# Changes to an antibody Fv against a DUF2383 domain-containing protein

The target is a DUF2383 domain-containing protein from Alphaproteobacteria: MDKAMALAHLALAERHIARGYEHLASQTRIVANLENAGHDTAMAQSLLETFRDIQRIHLADRDRIKRELAAFPGHS

The starting Fv, with its heavy chain (HC) and light chain (LC) each numbered sequentially: VH: QVQLVESGGGVVQPGRSLRLSCAASGFTFSNATMHWVRQAPGKGLEWVAVINHNGSKEYSVDSVKGRFTISRDNSKNTLFLQMNSLRAEDTAVYYCAKRTLTVNAGIILSVWGQGTTVTVSS VL: QSVLTQPPSVSAAPGQKVTISCSGSSSIIGGRGFSWYQQLPGTAPKLLIYDDSKRPSGIPDRFSGSKSGTSTTLGITGLQTGDEADYYCGTGDKVTSAWVFGGGTKLTVL

Predicted complex (target, then binder):
């Protein structure tokens, strides 16, 4: 993989991370509103955990790409 | 009245085990993510572990991984911390705390117990 | 190691104002929203400020919070001797569910 491709892949990973934090914030508000209204939160909390799992994947992908970028010759 | 009461602290020798309990009342315990936080004498607060509402996910600080296990029994409204292979540096007051999510997507530790003291001494 | 930095101590006379700073990397926690905790001598911590600037019921308005960039600040006006305590900022990691506290600030009212 050349450096230009790795930089493009990094930009995509950063967009996924930003979108993932938006989903986490939205779902956090949903859980909070359900709890304040005295409703069951089990399904909403399960979805929140799913969004956390997906976000961990996005963060790991970015970290991998950063390591690849640091390894390019003439580099760094 | 929302309340958390810790118990099970004591004086133990290094390498021994101790189990802490936290009795919860005044809220739907099975909806709540719960934490353990400790404070060594004269030191600041240190987060120890978290468990989600149904016990399916848990995390802990690296210094206790493999030695401490957080668990819960929702039928008894009780949070636990099993502490194995205790070391002198585990000496602390141990608090349980309830996480609350806010309508502004915030995360807070809204309710705290009064703590139970663990002393690990030769 | 704590990723939230607070001054180790602050002091002022009764009736005066102090501020306590808390700063950290925005990338480490993955989110926003800081809370402040008061720990009076020999007692459990108590929530003082949440969502950067909001007060729970029962907290007097001489306690305030603000945020600028990756830094949050607790303000205390009209200092009383009963305000002598340790003050902690904290935030929860939205991804790992781990919690982070600052190192704490001892307030002395002289």
């Amino acid at each position: 993989m050349d450096k230009a491709m790795a930089l493009a892949h990094l930009a995509l990973a950063e967009r996924h991370i930003a979108r993932g934090y938006e989903h986490l914030a939205s779902q956090t508000r949903i859980v909070a509103n359900l709890e304040n209204a005295g409703h069951d939160t089990a399904m909403a909390q399960s979805l929140l955990e799913t969004f956390r799992d997906i976000q961990r994947i996005h963060l790991a992908d970015r970290d991998r790409i950063k390591r690849e970028l640091a390894a390019f010759p003439g580099h760094s | 009245q929302v309340q958390l009461v810790e118990s099970g602290g004591g004086v133990v020798q290094p390498g021994r085990s101790l189990r802490l309990s936290c009795a919860a009342s005044g809220f739907t315990f099975s909806n709540a993510t719960m934490h353990w936080v400790r404070q060594a004498p004269g030191k600041g607060l240190e987060w120890v572990a978290v468990i989600n509402h149904n016990g399916s996910k848990e995390y802990s600080v690296d210094s206790v991984k493999g030695r401490f296990t957080i668990s819960r029994d929702n039928s008894k409204n009780t949070l636990f911390l099993q502490m194995n292979s205790l070391r002198a540096e585990d000496t602390a007051v141990y608090y349980c705390a309830k996480r609350t999510l806010t309508v502004n997507a915030g995360i807070i530790l809204s309710v705290w117990g009064q703590g139970t003291t663990v002393t690990v001494s030769s | 190691q704590s990723v939230l930095t607070q001054p180790p101590s602050v002091s002022a006379a009764p009736g005066q104002k102090v501020t306590i700073s808390c700063s950290g990397s925005s990338s480490i926690i993955g989110g926003r929203g800081f809370s402040w905790y008061q720990q009076l001598p020999g007692t459990a911590p108590k929530l003082l400020i949440y969502d950067d600037s909001k007060r729970p019921s029962g907290i007097p308005d001489r306690f305030s919070g603000s945020k600028s960039g990756t830094s949050t600040t607790l303000g205390i006006t009209g200092l009383q001797t009963g305000d002598e305590a340790d003050y902690y900022c904290g935030t929860g990691d939205k991804v790992t569910s781990a919690w982070v506290f600052g190192g704490g600030t001892k307030l002395t009212v002289l």

All structures and binding outcomes here come from computation, and none has been measured.

1. For HC Ala105Gln + LC Lys94Val, the predicted verdict is an impaired binder. In CDR-H3, HC Ala105 rests against target Ala25 and Thr28, while the longer glutamine keeps only Ala25. In CDR-L3, LC Val94 retains the backbone hydrogen bond to target Arg52 and adds packing against target Tyr21, and elsewhere HC Asn31 gains a hydrogen bond to the backbone of target His39. Glutamine may fit poorly so close to the helix, but the two changes are not separated. The starting design remains the template.

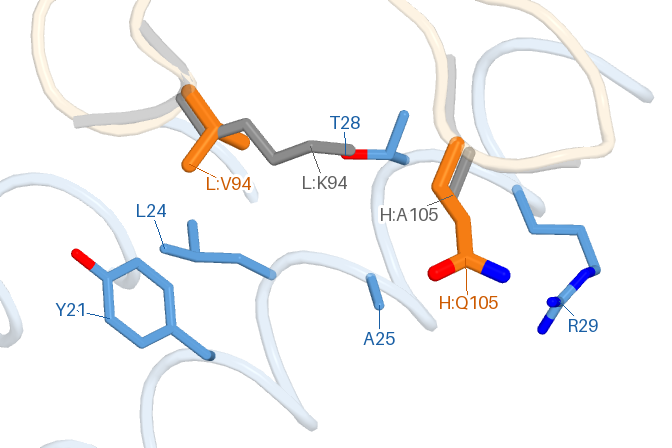
HC Ala105Gln + LC Lys94Val near target Tyr21, Ala25 and Thr28, with old side chains gray, new ones orange and target residues blue. Only one of the repeated predictions is pictured each time, with dashes for its possible hydrogen bonds; the text counts only contacts that most of the models share.

2. The combination HC His53Ser + HC Val103Arg + LC Gly30Glu + LC Val95Ile seems to hurt predicted binding. HC His53, in CDR-H2, both hydrogen bonds to and lies against target Gln45, which serine hardly reaches. HC Arg103 only skims the target, as valine does, and LC position 30 stays out of steady contact. LC Ile95 keeps valine's packing and adds a backbone hydrogen bond to target Arg56. The loosened hold on Gln45 is a plausible cost, and the template is unchanged.

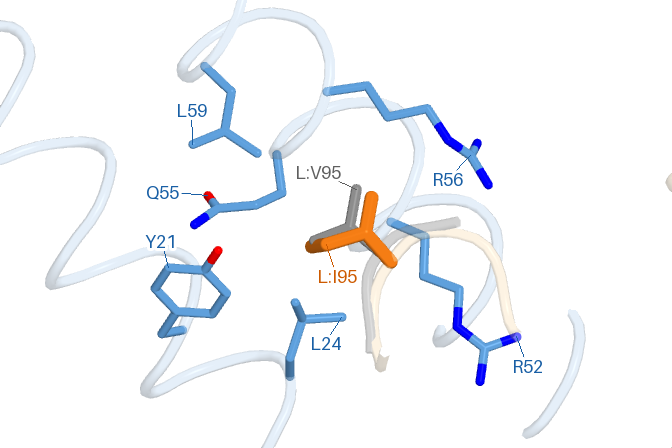
LC Val95Ile with target Tyr21, Gln55 and Arg56.

3. The HC Val103Glu mutant is predicted to grip the target about as tightly as the template. Either side chain at this CDR-H3 position just brushes target Arg29, Ala32, Asn33 and Asn36. The new carboxylate forms no salt bridge with Arg29, so it apparently has little to contribute, and the change is not kept.

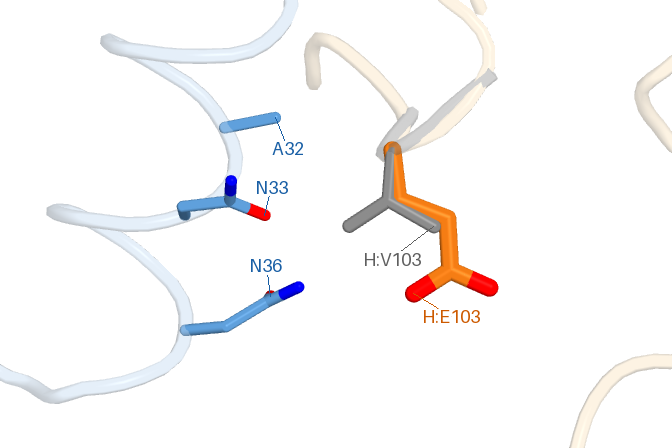
HC Val103Glu beside target Ala32, Asn33 and Asn36.

4. In the HC Arg99Trp + HC Leu101Ile + LC Val95Tyr + LC Ser97Tyr mutant, the modelled interaction is greatly weakened. In the template, HC Leu101 lies on target Thr28 and Val31, and LC Val95 on target Tyr21, Gln55 and Arg56. LC Ser97 hydrogen bonds to target Arg52, with HC Arg99 close to that same charge. The mutant cannot be placed reliably, so its contacts are unknown. Three new aromatic side chains may overcrowd CDR-H3 and CDR-L3, and the template stays as it is.

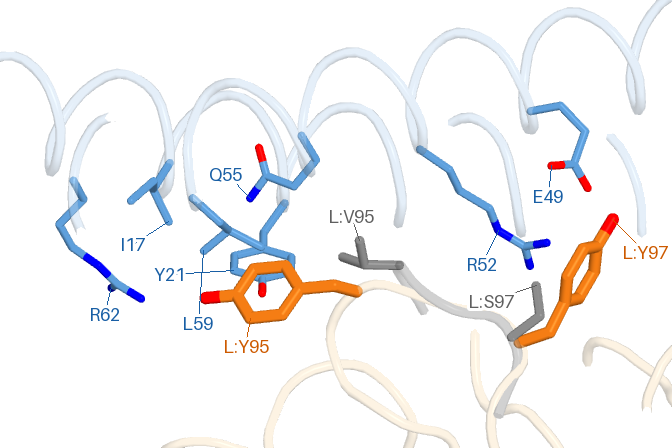
LC Val95Tyr + LC Ser97Tyr laid onto the template's pose, near target Tyr21, Arg52 and Gln55.

5. The likely effect of HC Tyr59Ala + HC Lys98Gly is that computed binding gets much weaker. Tyr59 in CDR-H2 hydrogen bonds to target Arg56, and Lys98 in CDR-H3 forms a salt bridge with target Glu35. Both functional groups are removed, and no convincing arrangement of the complex emerges. Glycine could also loosen the base of the loop. At least one of these residues seems important, and the template keeps both.

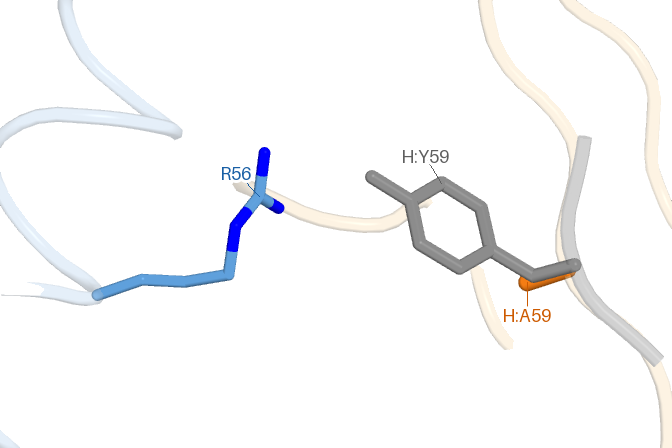
HC Tyr59Ala superimposed on the template's pose, with target Arg56.

6. For LC Lys94Ile, the predicted verdict is an improved binder. Lysine's only contact is a backbone hydrogen bond to target Arg52. Isoleucine preserves it and also settles against target Tyr21 and Leu24. With a single change the credit is clear, and the probable reason is that a branched hydrocarbon covers this aromatic and aliphatic patch better than a flexible, charged side chain. This mutant becomes the template.

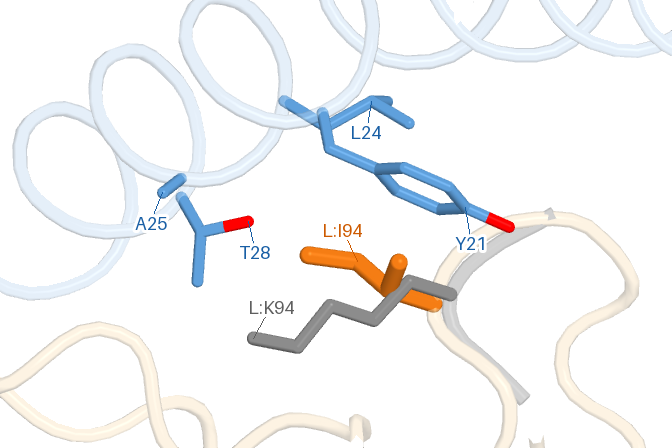
LC Lys94Ile with target Tyr21, Leu24, Ala25 and Thr28.

7. The set HC Thr33Arg + HC Val103Ile + LC Ile94Leu + LC Val95Ile seems to hurt predicted binding badly. In CDR-H1, HC Thr33 only grazes target Gln45, whereas arginine pairs with target Glu49 but approaches the like charge of target Arg52. HC Lys57 also gains a salt bridge to Glu49. LC Leu94 loses the packing on target Tyr21 and Leu24, and LC Ile95 gives up target Leu59 while adding a backbone hydrogen bond to target Arg56. HC position 103 remains peripheral. Lost packing and repulsion may outweigh the new polar contacts, and nothing is carried forward.

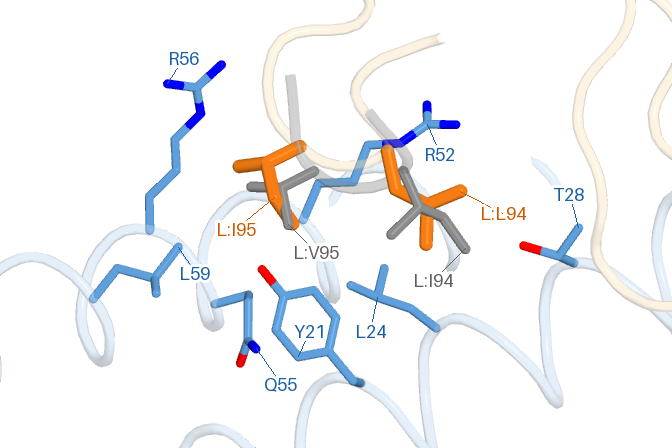
LC Ile94Leu + LC Val95Ile with target Tyr21, Leu24, Arg56 and Leu59.

8. The HC Asn52Tyr + HC Gly106His + LC Ile94Tyr + LC Ser97Thr form is expected to grip the target far less tightly. In the template, HC Asn52 and HC Gly106 make only glancing contact with target Glu49 and Thr28, respectively. The LC changes replace the isoleucine on the hydrophobic patch and the serine bonded to target Arg52. Every replacement is larger, so crowding is possible, but without a dependable model of the complex the cause stays open. The template is retained.

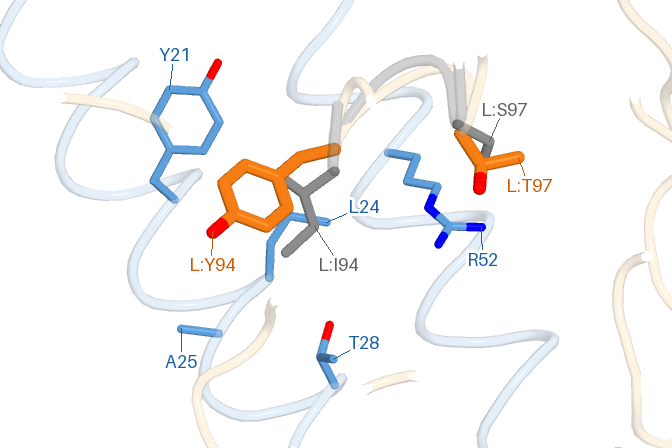
LC Ile94Tyr + LC Ser97Thr near target Tyr21, Leu24 and Arg52.

9. In the HC Val103Thr mutant, the predicted interaction is essentially preserved. Threonine has nearly the shape of valine and makes the same faint contact with target Arg29, Ala32, Asn33 and Asn36. Its hydroxyl finds no partner on the target, which fits a position at the rim of the interface. The template keeps valine.

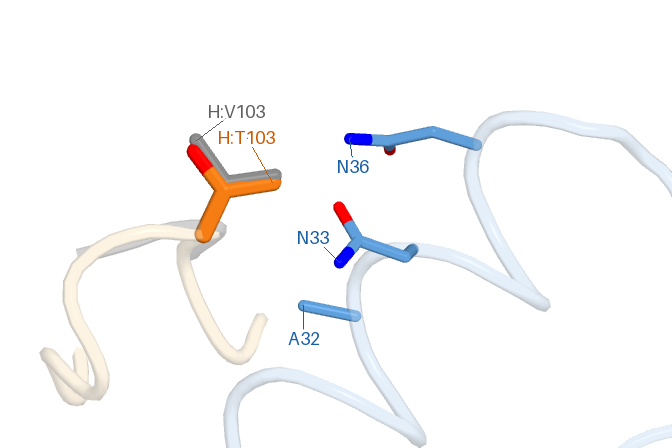
HC Val103Thr beside target Ala32, Asn33 and Asn36.

10. The likely effect of HC Val103Tyr is that modelled binding gets much weaker. Where valine scarcely meets the surface, the ring lies against target Ala32, Asn33 and Asn36, and the residue hydrogen bonds to Asn36. These contacts look favorable and do not explain the result, a reminder that added contact need not mean a better design. Valine stays in the template.

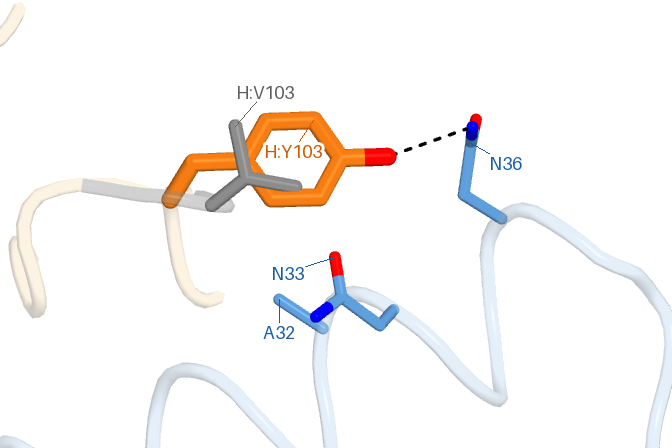
HC Val103Tyr beside target Ala32, Asn33 and Asn36.

11. For HC Asn52Arg + HC His53Ser + HC Val103Arg + LC Phe34Met, the predicted verdict is a severely impaired binder. HC Arg52 reaches further than asparagine and forms salt bridges with target Glu49 and Asp53, although it also nears target Arg52. HC Ser53 again lets go of most of the contact with target Gln45, HC Arg103 leans on target Asn36, and LC position 34 has no lasting contact before or after. The serine and HC Arg103 both appear in mutant 2, which makes them suspects without isolating either. The template is unchanged.

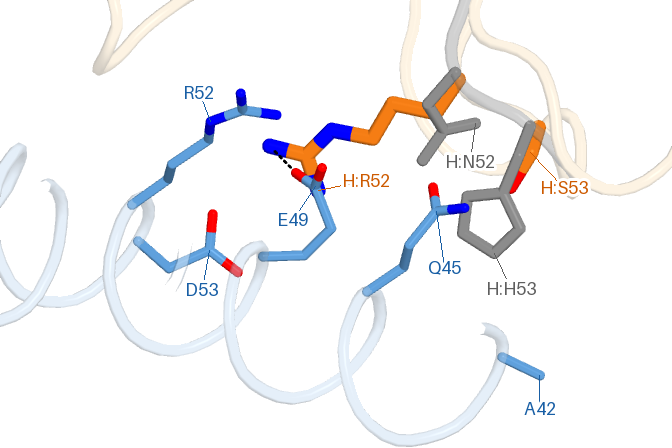
HC Asn52Arg + HC His53Ser with target Gln45, Glu49, Arg52 and Asp53.

12. The pair HC Asn52Arg + HC Leu101Phe seems to help predicted binding. In CDR-H3, phenylalanine keeps leucine's contacts with target Thr28 and Val31 and extends to target Ala32 and Leu48, apparently filling a largely nonpolar surface more completely. HC Arg52 forms a salt bridge with target Glu49 and lies along target Arg52, despite the positive charge there and on target Arg56. HC Lys57 also picks up Glu49, while LC Val95 loses target Leu59. Either change could supply the gain, and both enter the template.

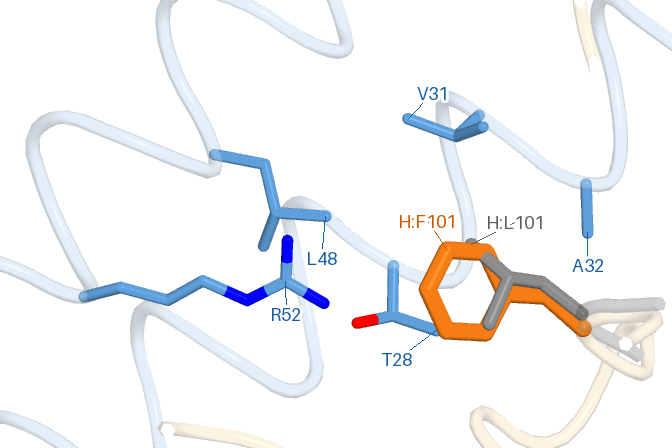
HC Leu101Phe with target Thr28, Val31, Ala32 and Leu48.

13. The HC Asn31Gly + HC His53Tyr + HC Arg99Gln + LC Gly33Leu form is computed to grip the target more tightly. HC Gly31 gives up asparagine's hydrogen bond and packing with target Thr41 but keeps the backbone bond to target Gln45. HC Tyr53 still lies against Gln45, without histidine's hydrogen bond. Neither HC Gln99 nor LC Leu33 touches the target consistently. Since direct contacts are lost, relief of the repulsion between HC Arg99 and target Arg52 is an attractive explanation, though it is not tested alone. All four changes join the template.

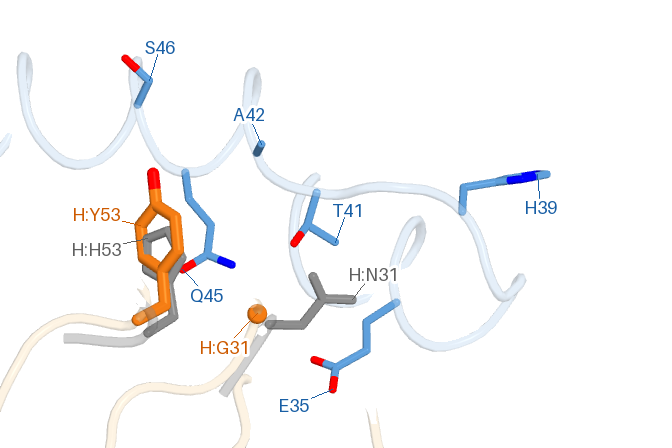
HC Asn31Gly + HC His53Tyr with target Thr41, Ala42 and Gln45.

14. In the HC Lys57Leu + HC Gly106Asp mutant, the predicted interaction is sharply weakened. Lys57 in CDR-H2 bridges target Glu49 and Asp53, whereas leucine merely brushes target Arg56. HC Asp106, like glycine, hardly meets target Thr28. Elsewhere HC Arg52 gains a salt bridge to target Asp53, HC Tyr53 reaches target Glu49 and LC Val95 regains target Leu59, evidently without compensating. Removing the lysine from the acidic patch is the likeliest cause, although replacing a loop glycine may also cost something. The template stands.

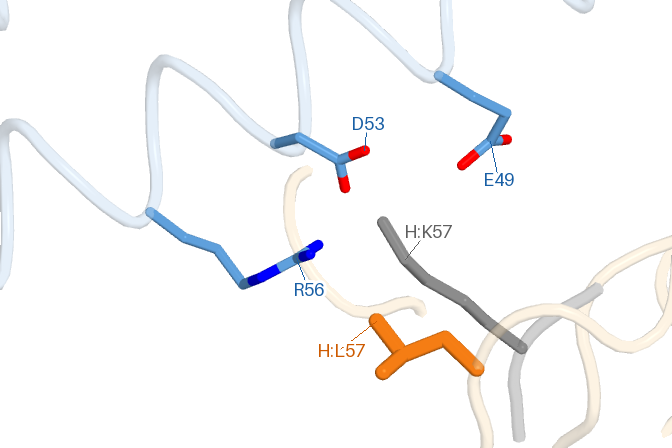
HC Lys57Leu with target Glu49, Asp53 and Arg56.

15. The likely effect of HC Arg52Tyr + HC Tyr53Ile is that predicted binding gets neither stronger nor weaker. HC Tyr52 keeps the packing on target Glu49 and Arg52, losing the salt bridge to the former but replacing repulsion from the latter with a hydrogen bond. HC Ile53 holds target Gln45 and adds target Ala42. HC Ser56 gains a hydrogen bond to target Glu49, LC Ile94 meets target Thr28, and LC Val95 makes a backbone bond to target Arg56. Gains and losses appear to cancel, so the template is not replaced.

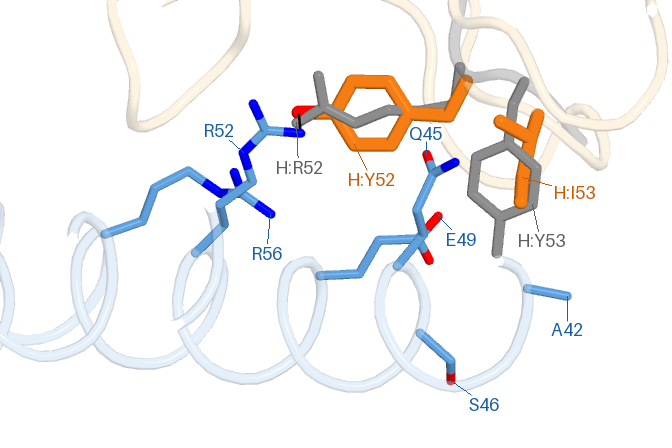
HC Arg52Tyr + HC Tyr53Ile with target Ala42, Gln45, Glu49 and Arg52.

The best design overall is mutant 13, which has a confidently modelled interface and is predicted to bind far better than the start. It carries HC Asn31Gly + HC Asn52Arg + HC His53Tyr + HC Arg99Gln + HC Leu101Phe + LC Gly33Leu + LC Lys94Ile.

Its sequence: VH: QVQLVESGGGVVQPGRSLRLSCAASGFTFSGATMHWVRQAPGKGLEWVAVIRYNGSKEYSVDSVKGRFTISRDNSKNTLFLQMNSLRAEDTAVYYCAKQTFTVNAGIILSVWGQGTTVTVSS VL: QSVLTQPPSVSAAPGQKVTISCSGSSSIIGGRLFSWYQQLPGTAPKLLIYDDSKRPSGIPDRFSGSKSGTSTTLGITGLQTGDEADYYCGTGDIVTSAWVFGGGTKLTVL

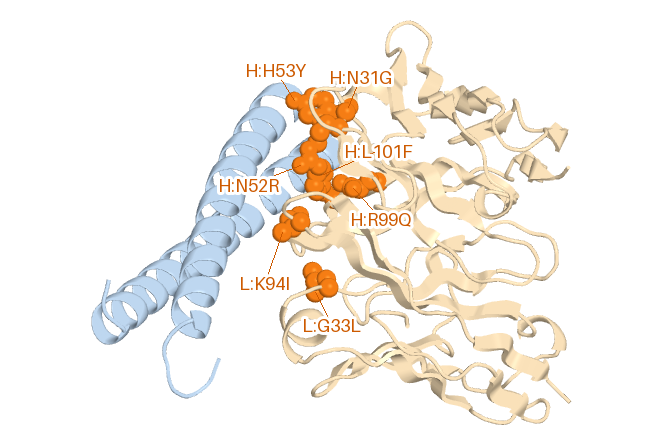
The whole final complex, with the target pale blue, the binder pale orange and side chains that differ from the start as orange spheres.

Against this target, the predictions favor well-fitted nonpolar side chains on the helical surface. Isoleucine at LC 94, against target Tyr21, is the one gain traced to a single change. Beside it, LC Val95 covers target Tyr21, Gln55 and Arg56. The favored CDR-H3 has phenylalanine at HC 101 over target Thr28, Val31, Ala32 and Leu48, and a small alanine at HC 105 against target Ala25, Thr28 and Arg29.

They also favor positive charge directed at the target's acids, with HC Lys57 on target Glu49 and Asp53 and HC Lys98 on target Glu35, together with the hydrogen bond from HC Tyr59 to target Arg56. Target Gln45 is held by a backbone bond at HC 31 and a side chain at HC 53 large enough to lie against it. At HC 52 and 53, arginine with tyrosine and tyrosine with isoleucine do about equally well.

The clearest thing to avoid is tyrosine at HC 103, where valine, threonine and glutamate are comparable. Less certainly, because the changes come in groups, the predictions argue against serine at HC 53, an unpaired positive charge near target Arg52, removal of the salt-bridging lysines, and several bulky additions to CDR-H3 and CDR-L3 at once.